The target is a bacterial addiction module antidote protein of the HigA family, the antitoxin half of a toxin-antitoxin pair. Its site combines a hydrophobic patch, acidic side chains on the neighbouring helices and loops carrying basic residues. Every structure and binding outcome here is computed, and nothing has been measured.

The target sequence: MPGKSKSRTTTSRGVVRRLPKKRPPTHPGEMLLEEFLQPMGISQSAFAQRLGVSYPRLNEIVNGHRSVTPDTALRLAQVLGMSADFWLGLQQDWDLWQAMHGDGAEEISRLEPIVHGGT

The starting design, a 65-residue minibinder: HSEEFREARRRMREEAARRAGTSSPEEIKQAVFEILEEALRGGLSKEEQRELVKEGYRLAAEAAQ

Backbone model:
């Protein structure tokens, strides 16, 4: 169908400024496990005790099945020193990537920007 | 290592060195971690992320000595 060139050339360029183009961003739970806990030699059980959260809650975050909330981000900042903004930012990056590559992404890419003077 | 990794590592090291003797250990850690946090939200590979986290804690520990 040659008549749909505009929608076929629409890109997500400019939609999100921070996301890497080559790969999905790291889920905050994956960042926590692989880049902090494993290198430090801290078990999930021991770390859950340090955070004051249940082991199942921490395990669900680490596996990417539970989002980092502001409460958890503040606890991580207190214990690890990486700011709550960092942990919540990773969660935001992940959520945006999932939405950009999810079922609704094609529809979103076709939305018309607000402009002056035209239809 | 990517250019993004080398730039982040350089900035972390330079910031720690710039503040040595004039900032508290905690202030140095916070300044270094700010750069690290920005880099970890970028396009680094997982290996590069691990190396920068390790470097950040090393610089923080050095500042506390």
């Amino acid at each position: 169908m040659p008549g749909k060139s505009k929608s076929r050339t629409t890109t997500s360029r400019g939609v999100v400024r921070r996301l890497p183009k080559k790969r999905p961003p790291t889920h905050p739970g994956e960042m926590l496990l692989e880049e902090f806990l494993q290198p430090m030699g801290i078990s999930q059980s021991a770390f859950a005790q340090r955070l004051g959260v249940s082991y199942p809650r921490l395990n669900e975050i680490v596996n990417g099945h539970r989002s980092v909330t502001p409460d958890t981000a503040l606890r991580l900042a207190q214990v690890l020193g990486m700011s709550a903004d960092f942990w919540l930012g990773l969660q935001q990056d992940w959520d945006l990537w999932q939405a950009m590559h999810g079922d609704g992404a094609e529809e979103i890419s076709r939305l018309e920007p607000i402009v002056h003077g035209g239809t | 290592h990517s250019e993004e990794f080398r730039e982040a590592r350089r900035r972390m090291r330079e910031e720690a060195a710039r503040r040595a003797g004039t900032s508290s250990p905690e202030e140095i850690k916070q300044a270094v971690f700010e750069i690290l946090e920005e880099a970890l939200r970028g396009g680094l590979s997982k290996e590069e992320q691990r190396e920068l986290v390790k470097e950040g804690y090393r610089l923080a520990a050095e500042a506390a000595q």

From the binder's second helix, F33, L36, E37, L40 and R41 meet the target between G81 and D93. From its third, K46, Q49, R50, V53 and Y57 mostly face the target between T26 and M40. Each step changes the incumbent, the best design so far, and changed positions always belong to the binder.

Step 1 changes L to Y at position 40 and R to N at position 50. L40 rests against the target's F86, while R50 forms a salt bridge and a backbone hydrogen bond with the target's E35. With these changes, the complex is predicted to form far less readily. No reliable pose emerges. Tyrosine may crowd F86, and short, neutral asparagine cannot keep the salt bridge, so either could be responsible.

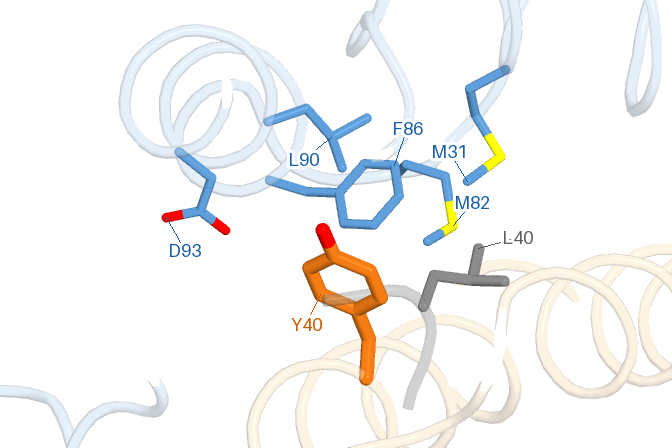
L to Y at position 40, with the old side chain in gray, the new one in orange and target residues, including M82, F86 and L90, in blue. The close-ups each come from a single predicted structure, whose polar contacts are dashed; only those that persist from model to model count as bonds in the text.

Step 2 changes F to Y at position 33, L to E at 44 and Y to F at 57. F33 lies against the target's G81 and M82, and loop residue L44 has no lasting contact. Y57 touches the target's F36 and M40 and hydrogen-bonds to its L80 backbone. Once these are introduced, the modelled interaction persists about as it was, and the incumbent stays.

Y33 keeps the same partners, and E44 packs against the target's P20 to K22, with hydrogen bonds along that loop. F57 retains only F36, and the binder's E37 and V53 lose some packing. Gains and losses may simply cancel.

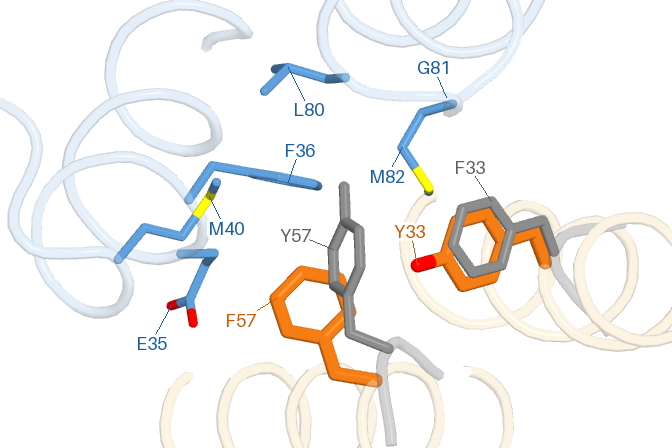
F to Y at position 33 and Y to F at 57, with target F36, M40, L80, G81 and M82.

Step 3 changes E to H at position 37 and R to W at 50. E37 packs against the target's M82, S83 and F86 and hydrogen-bonds to both the side chain and backbone of S83. R50 pairs with target E35. The predicted verdict is a large loss, with no dependable pose. Neither ring is likely to reproduce the polar bonds of the flexible, charged residue it replaces.

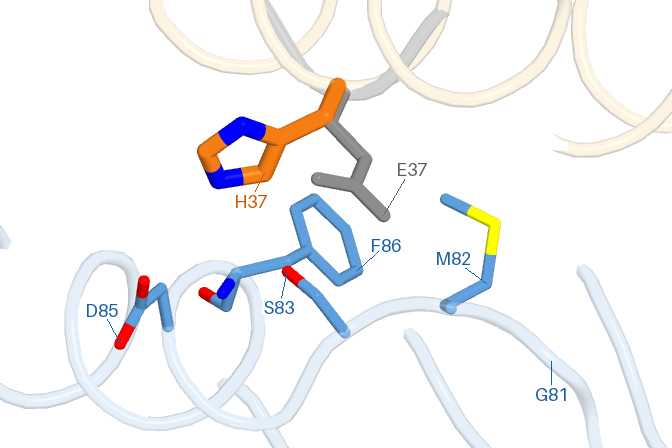
E to H at position 37, laid onto the incumbent's pose, with target M82, S83 and F86.

Step 4 changes S to D at position 45, a loop residue with no persistent contact, and V to A at 53, which sits against the target's E35 and F36. I'd call this pair a heavy loser for predicted binding. The binder's placement becomes uncertain. Alanine may leave a gap beside F36, or aspartate may be unwelcome near the target's acidic helix.

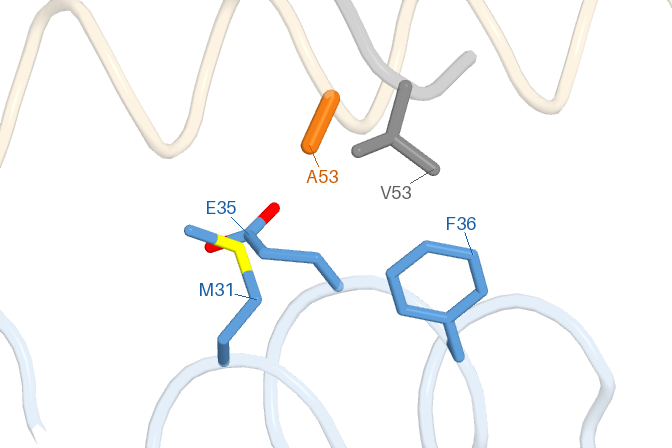
V to A at position 53, with target M31, E35 and F36.

Step 5 changes F to Y at position 33, E to T at 37 and R to N at 50. The old residues touch the target's G81 and M82, its S83 region and its E35, respectively. Due to these changes, the predicted interaction is badly undermined, and no convincing pose remains. Y33 was tolerated in step 2, so suspicion falls on the shorter, uncharged residues at 37 and 50.

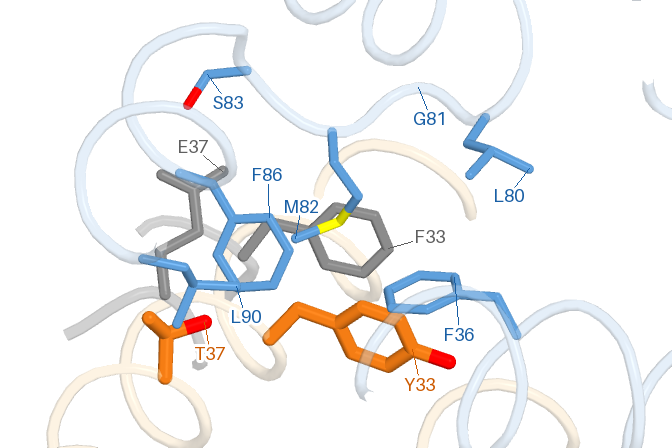
E to T at position 37 and F to Y at 33, with target G81, M82, S83 and F86.

Step 6 changes K to R at position 29 and K to L at 54. Neither lysine has a consistent target contact. With this pair, the complex is predicted to form more readily, and the variant becomes the incumbent.

R29 just grazes the target's G81, and L54 brushes its P39. The binder's L44 gains a backbone hydrogen bond to target R23, while R50 loses its packing on E35 but keeps the salt bridge. Such light touches do not clearly explain the gain.

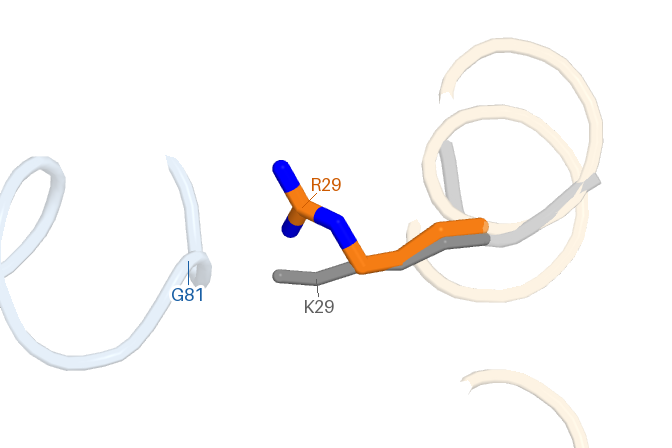
K to R at position 29, with target G81.

Step 7 changes E to D at position 37, E to Q at 38 and R to H at 41. E37 bonds to the target's S83, and E38 has no stable partner. R41, though close to the target's positive R18, packs on its F86 and G89, hydrogen-bonds to the G89 backbone and forms a salt bridge with D93. Once these are introduced, the modelled interaction weakens sharply, leaving no trustworthy pose. Aspartate keeps the charge at 37 but shortens the reach, and histidine probably lacks both the length and the charge for D93.

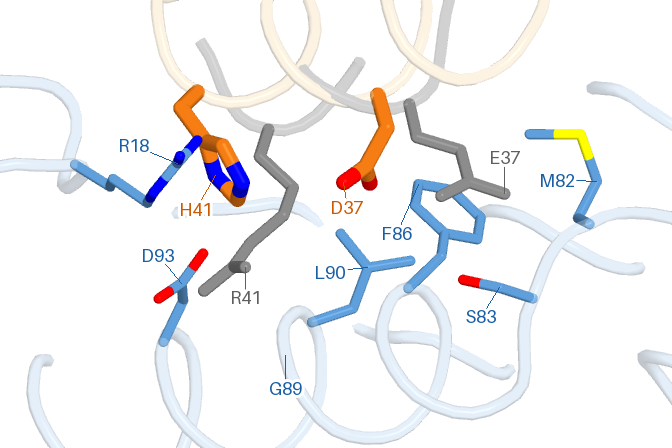
R to H at position 41 and E to D at 37, laid onto the incumbent's pose, with target S83, F86, G89 and D93.

Step 8 changes G to A at position 42, K to Y at 46 and R to V at 50. G42 skims the target's P20, K46 forms salt bridges with its E30 and E34, and R50 pairs with E35 and leans on P39. The computed verdict is a large loss. Without a reliable pose the cause is uncertain, but removing positive charge opposite these glutamates is a plausible one.

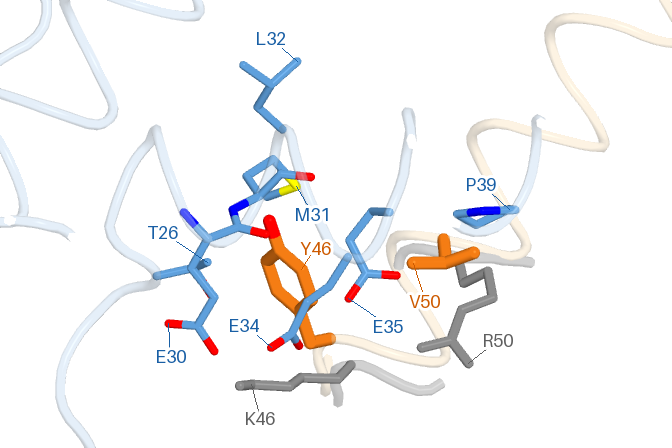
K to Y at position 46 and R to V at 50, laid onto the incumbent's pose, with target E30, E34, E35 and P39.

Step 9 changes R to H at position 41, S to Q at 45 and Y to F at 57. R41 bonds to the target's G89 and D93, S45 lightly touches its R23, and Y57 bonds to its L80 backbone. I'd call this set a loser for predicted binding, by a wide margin.

H41 packs against target F86 and L90 but loses the bonds to G89 and D93. Q45 still only grazes R23, and F57 keeps its packing without the hydrogen bond. Since F57 was tolerated in step 2, albeit in different company, position 41 is the likelier cause.

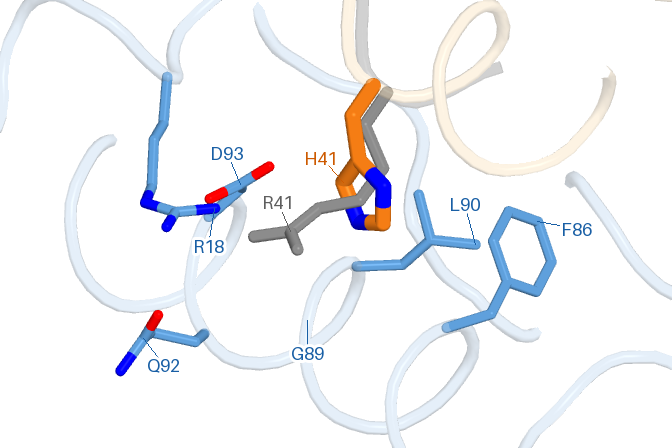
R to H at position 41, with target F86, G89, L90 and D93.

Step 10 changes F to V at position 33, R to L at 41 and Y to V at 57. The old residues cover the target's M82, its F86 and D93, and its F36 and M40, respectively. Due to these changes, the modelled interaction is severely undermined, and the pose is unresolved. Valines probably fill less of the surface than the rings did, and leucine cannot form a salt bridge.

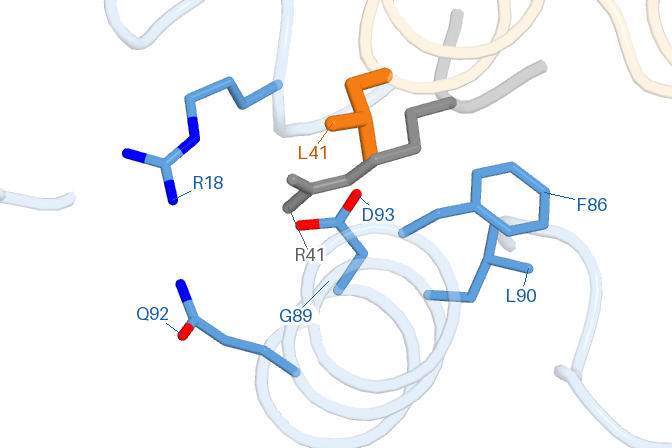
R to L at position 41, with target F86, G89 and D93.

Step 11 changes R to S at position 29, which brushes the target's G81, and K to Y at 46, which pairs with its E30 and E34. If the binder takes both, the complex is expected to form far less readily.

S29 makes no lasting contact. Y46 packs against target R23 and T26 and hydrogen-bonds to R23, while the binder's V53 picks up packing on E35. These contacts seem a poor trade for the salt bridges, though losing R29 may also matter.

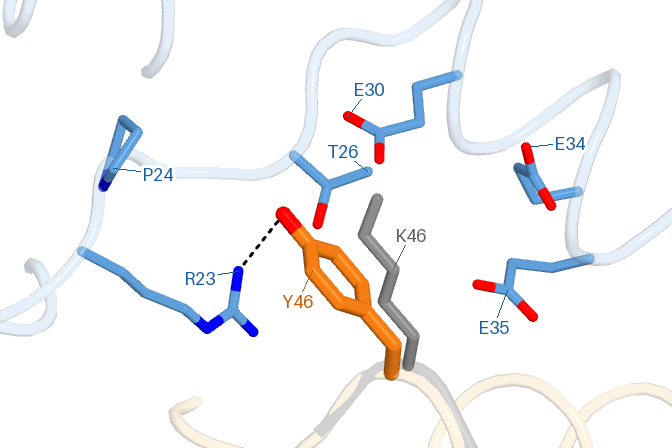
K to Y at position 46, with target R23, T26, E30 and E34.

Step 12 changes E to A at position 38, Q to R at 49 and L back to K at 54. E38 has no regular partner, Q49 rests on the target's E35, and L54 grazes its P39. Once these are introduced, the predicted interaction strengthens, and this variant takes over as incumbent.

R49 forms a salt bridge with target E35, hydrogen-bonds to T26 and packs against M31 and E35, despite the like charge of nearby R23. The binder's R50 regains its packing on E35. Since A38 and K54 make no steady contact, more positive charge at the acidic helix is the likely explanation, though no change is tested alone.

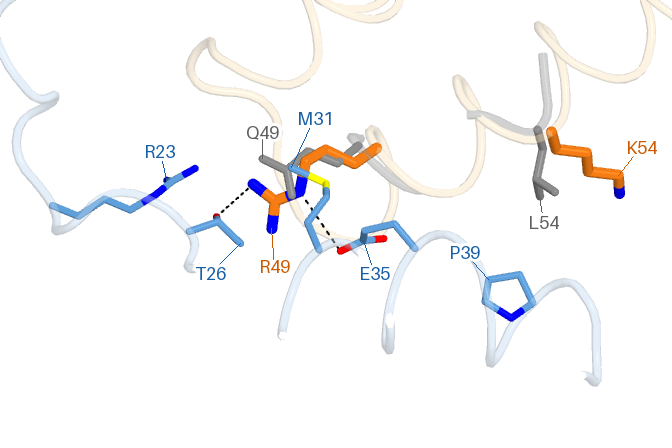
Q to R at position 49 and L to K at 54, with target R23, T26, M31, E35 and P39.

Step 13 changes F to Y at position 33, which lies on the target's G81 and M82, and V to E at 53, which lies on its F36. The predicted verdict is a loss.

The binder adopts a different pose, with Y33 against target P20 and P25 and E53 hydrogen-bonded to T26. Given that Y33 stayed in place in step 2, the likelier trigger is a carboxylate placed beside hydrophobic F36 and acidic E35.

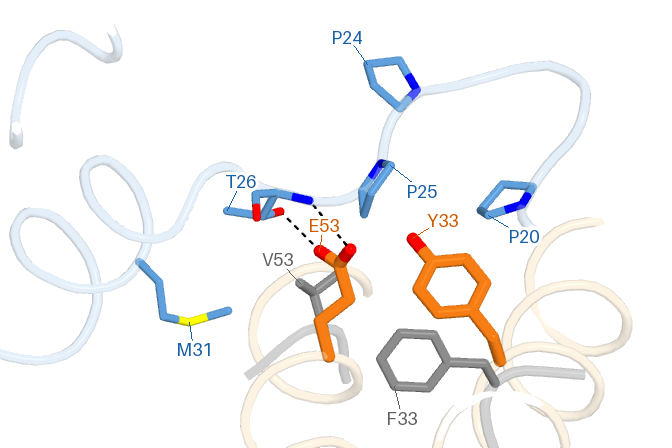
F to Y at position 33 and V to E at 53, the old binder laid onto the new pose, with target P20, P25 and T26.

Step 14 changes R to K at position 29, E to P at 37 and K to G at 46. In this incumbent, R29 hydrogen-bonds to the target's G81 backbone, E37 bonds to its S83, and K46 pairs with its E30 and E34. I'd call this combination a major loser for modelled binding.

The pose shifts. K29 and G46 have no stable contacts, and P37 sits against target F86 and L90. The binder's Q30 reaches G81 and M82, but its F33, L36 and L40 all lose packing. Proline may distort the helix, compounding the loss of polar bonds.

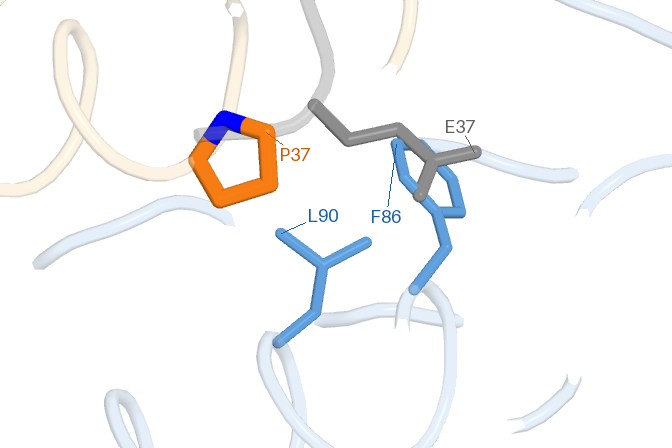
E to P at position 37, the old binder laid onto the new pose, with target F86 and L90.

Step 15 changes E to M at position 37, R to Q at 50 and Y to L at 57. The old residues bond to the target's S83, E35 and L80, respectively. Due to these changes, the computed interaction is greatly undermined, with no credible pose. The replacements offer packing surface, but probably cannot make up for the missing carboxylate, positive charge and hydroxyl.

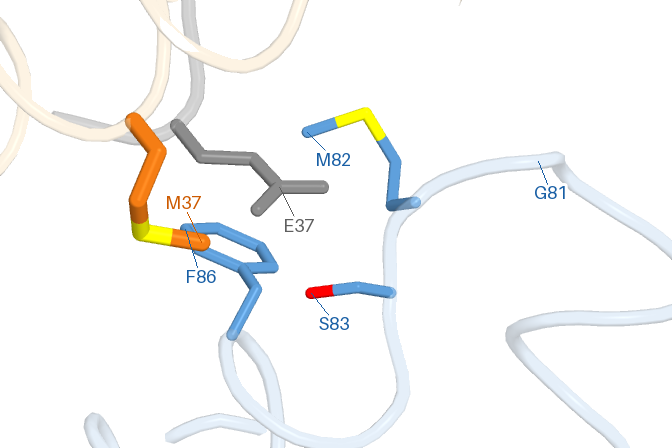
E to M at position 37, laid onto the incumbent's pose, with target M82, S83 and F86.

Step 16 changes E to T at position 37, which bonds to the target's S83, and R to D at 41, which bonds to its G89 and D93. With these changes, the complex is predicted to form far less readily, and no pose is dependable. Threonine may fall short of S83, while aspartate would bring negative charge toward D93.

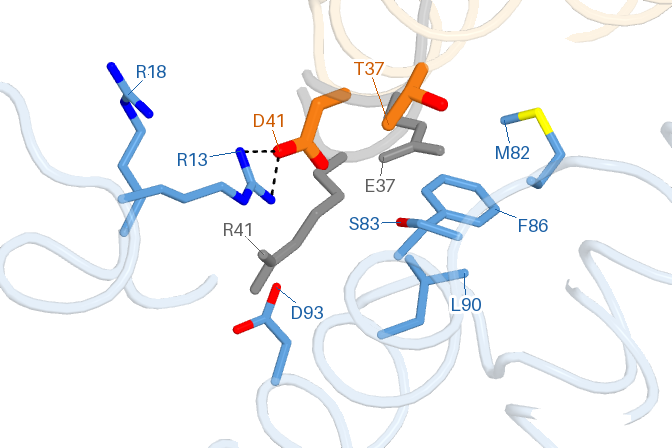
R to D at position 41 and E to T at 37, with target R18, S83, F86 and D93.

The best design overall comes from step 12. It carries K to R at position 29, E to A at 38 and Q to R at 49, and its predicted binding is far better than the starting design's, with a confidently modelled interface.

Its sequence: HSEEFREARRRMREEAARRAGTSSPEEIRQAVFEILEAALRGGLSKEERRELVKEGYRLAAEAAQ

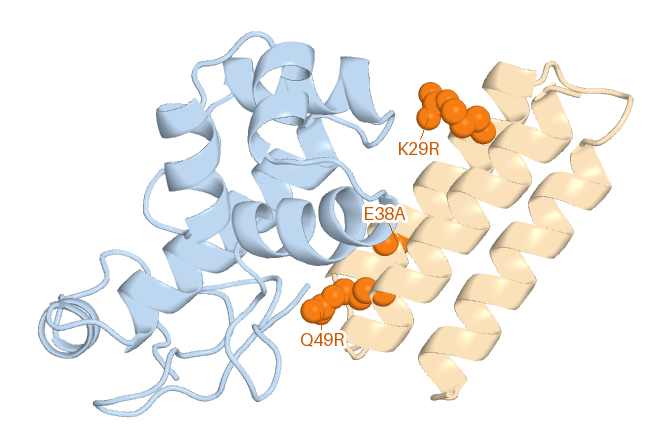
The whole final complex, with the target in pale blue, the binder in pale orange and side chains that differ from the start as orange spheres.

For this target, the predictions favor long, positive side chains facing its glutamates: K at binder position 46 for E30 and E34, and R at 49 and 50 for E35. On the second helix they favor E at 37 for the target's S83, R at 41 for its G89 and D93, and, more tentatively, R at 29 for its G81 backbone.

Between these polar anchors, they favor hydrophobic cover: an aromatic ring at 33 and leucines at 36 and 40 over the target's M82 and F86, with V at 53 and an aromatic ring at 57 over its F36 and M40. Positions 38 and 54 look less constrained.

Because the changes come in groups, the case for any single residue is an inference. Still, every variant that replaces binder E37, R41, K46 or R50 is predicted to fare far worse. The predictions argue against shortening or neutralizing those side chains, reversing the charge at 41, or putting a small or acidic residue at 53.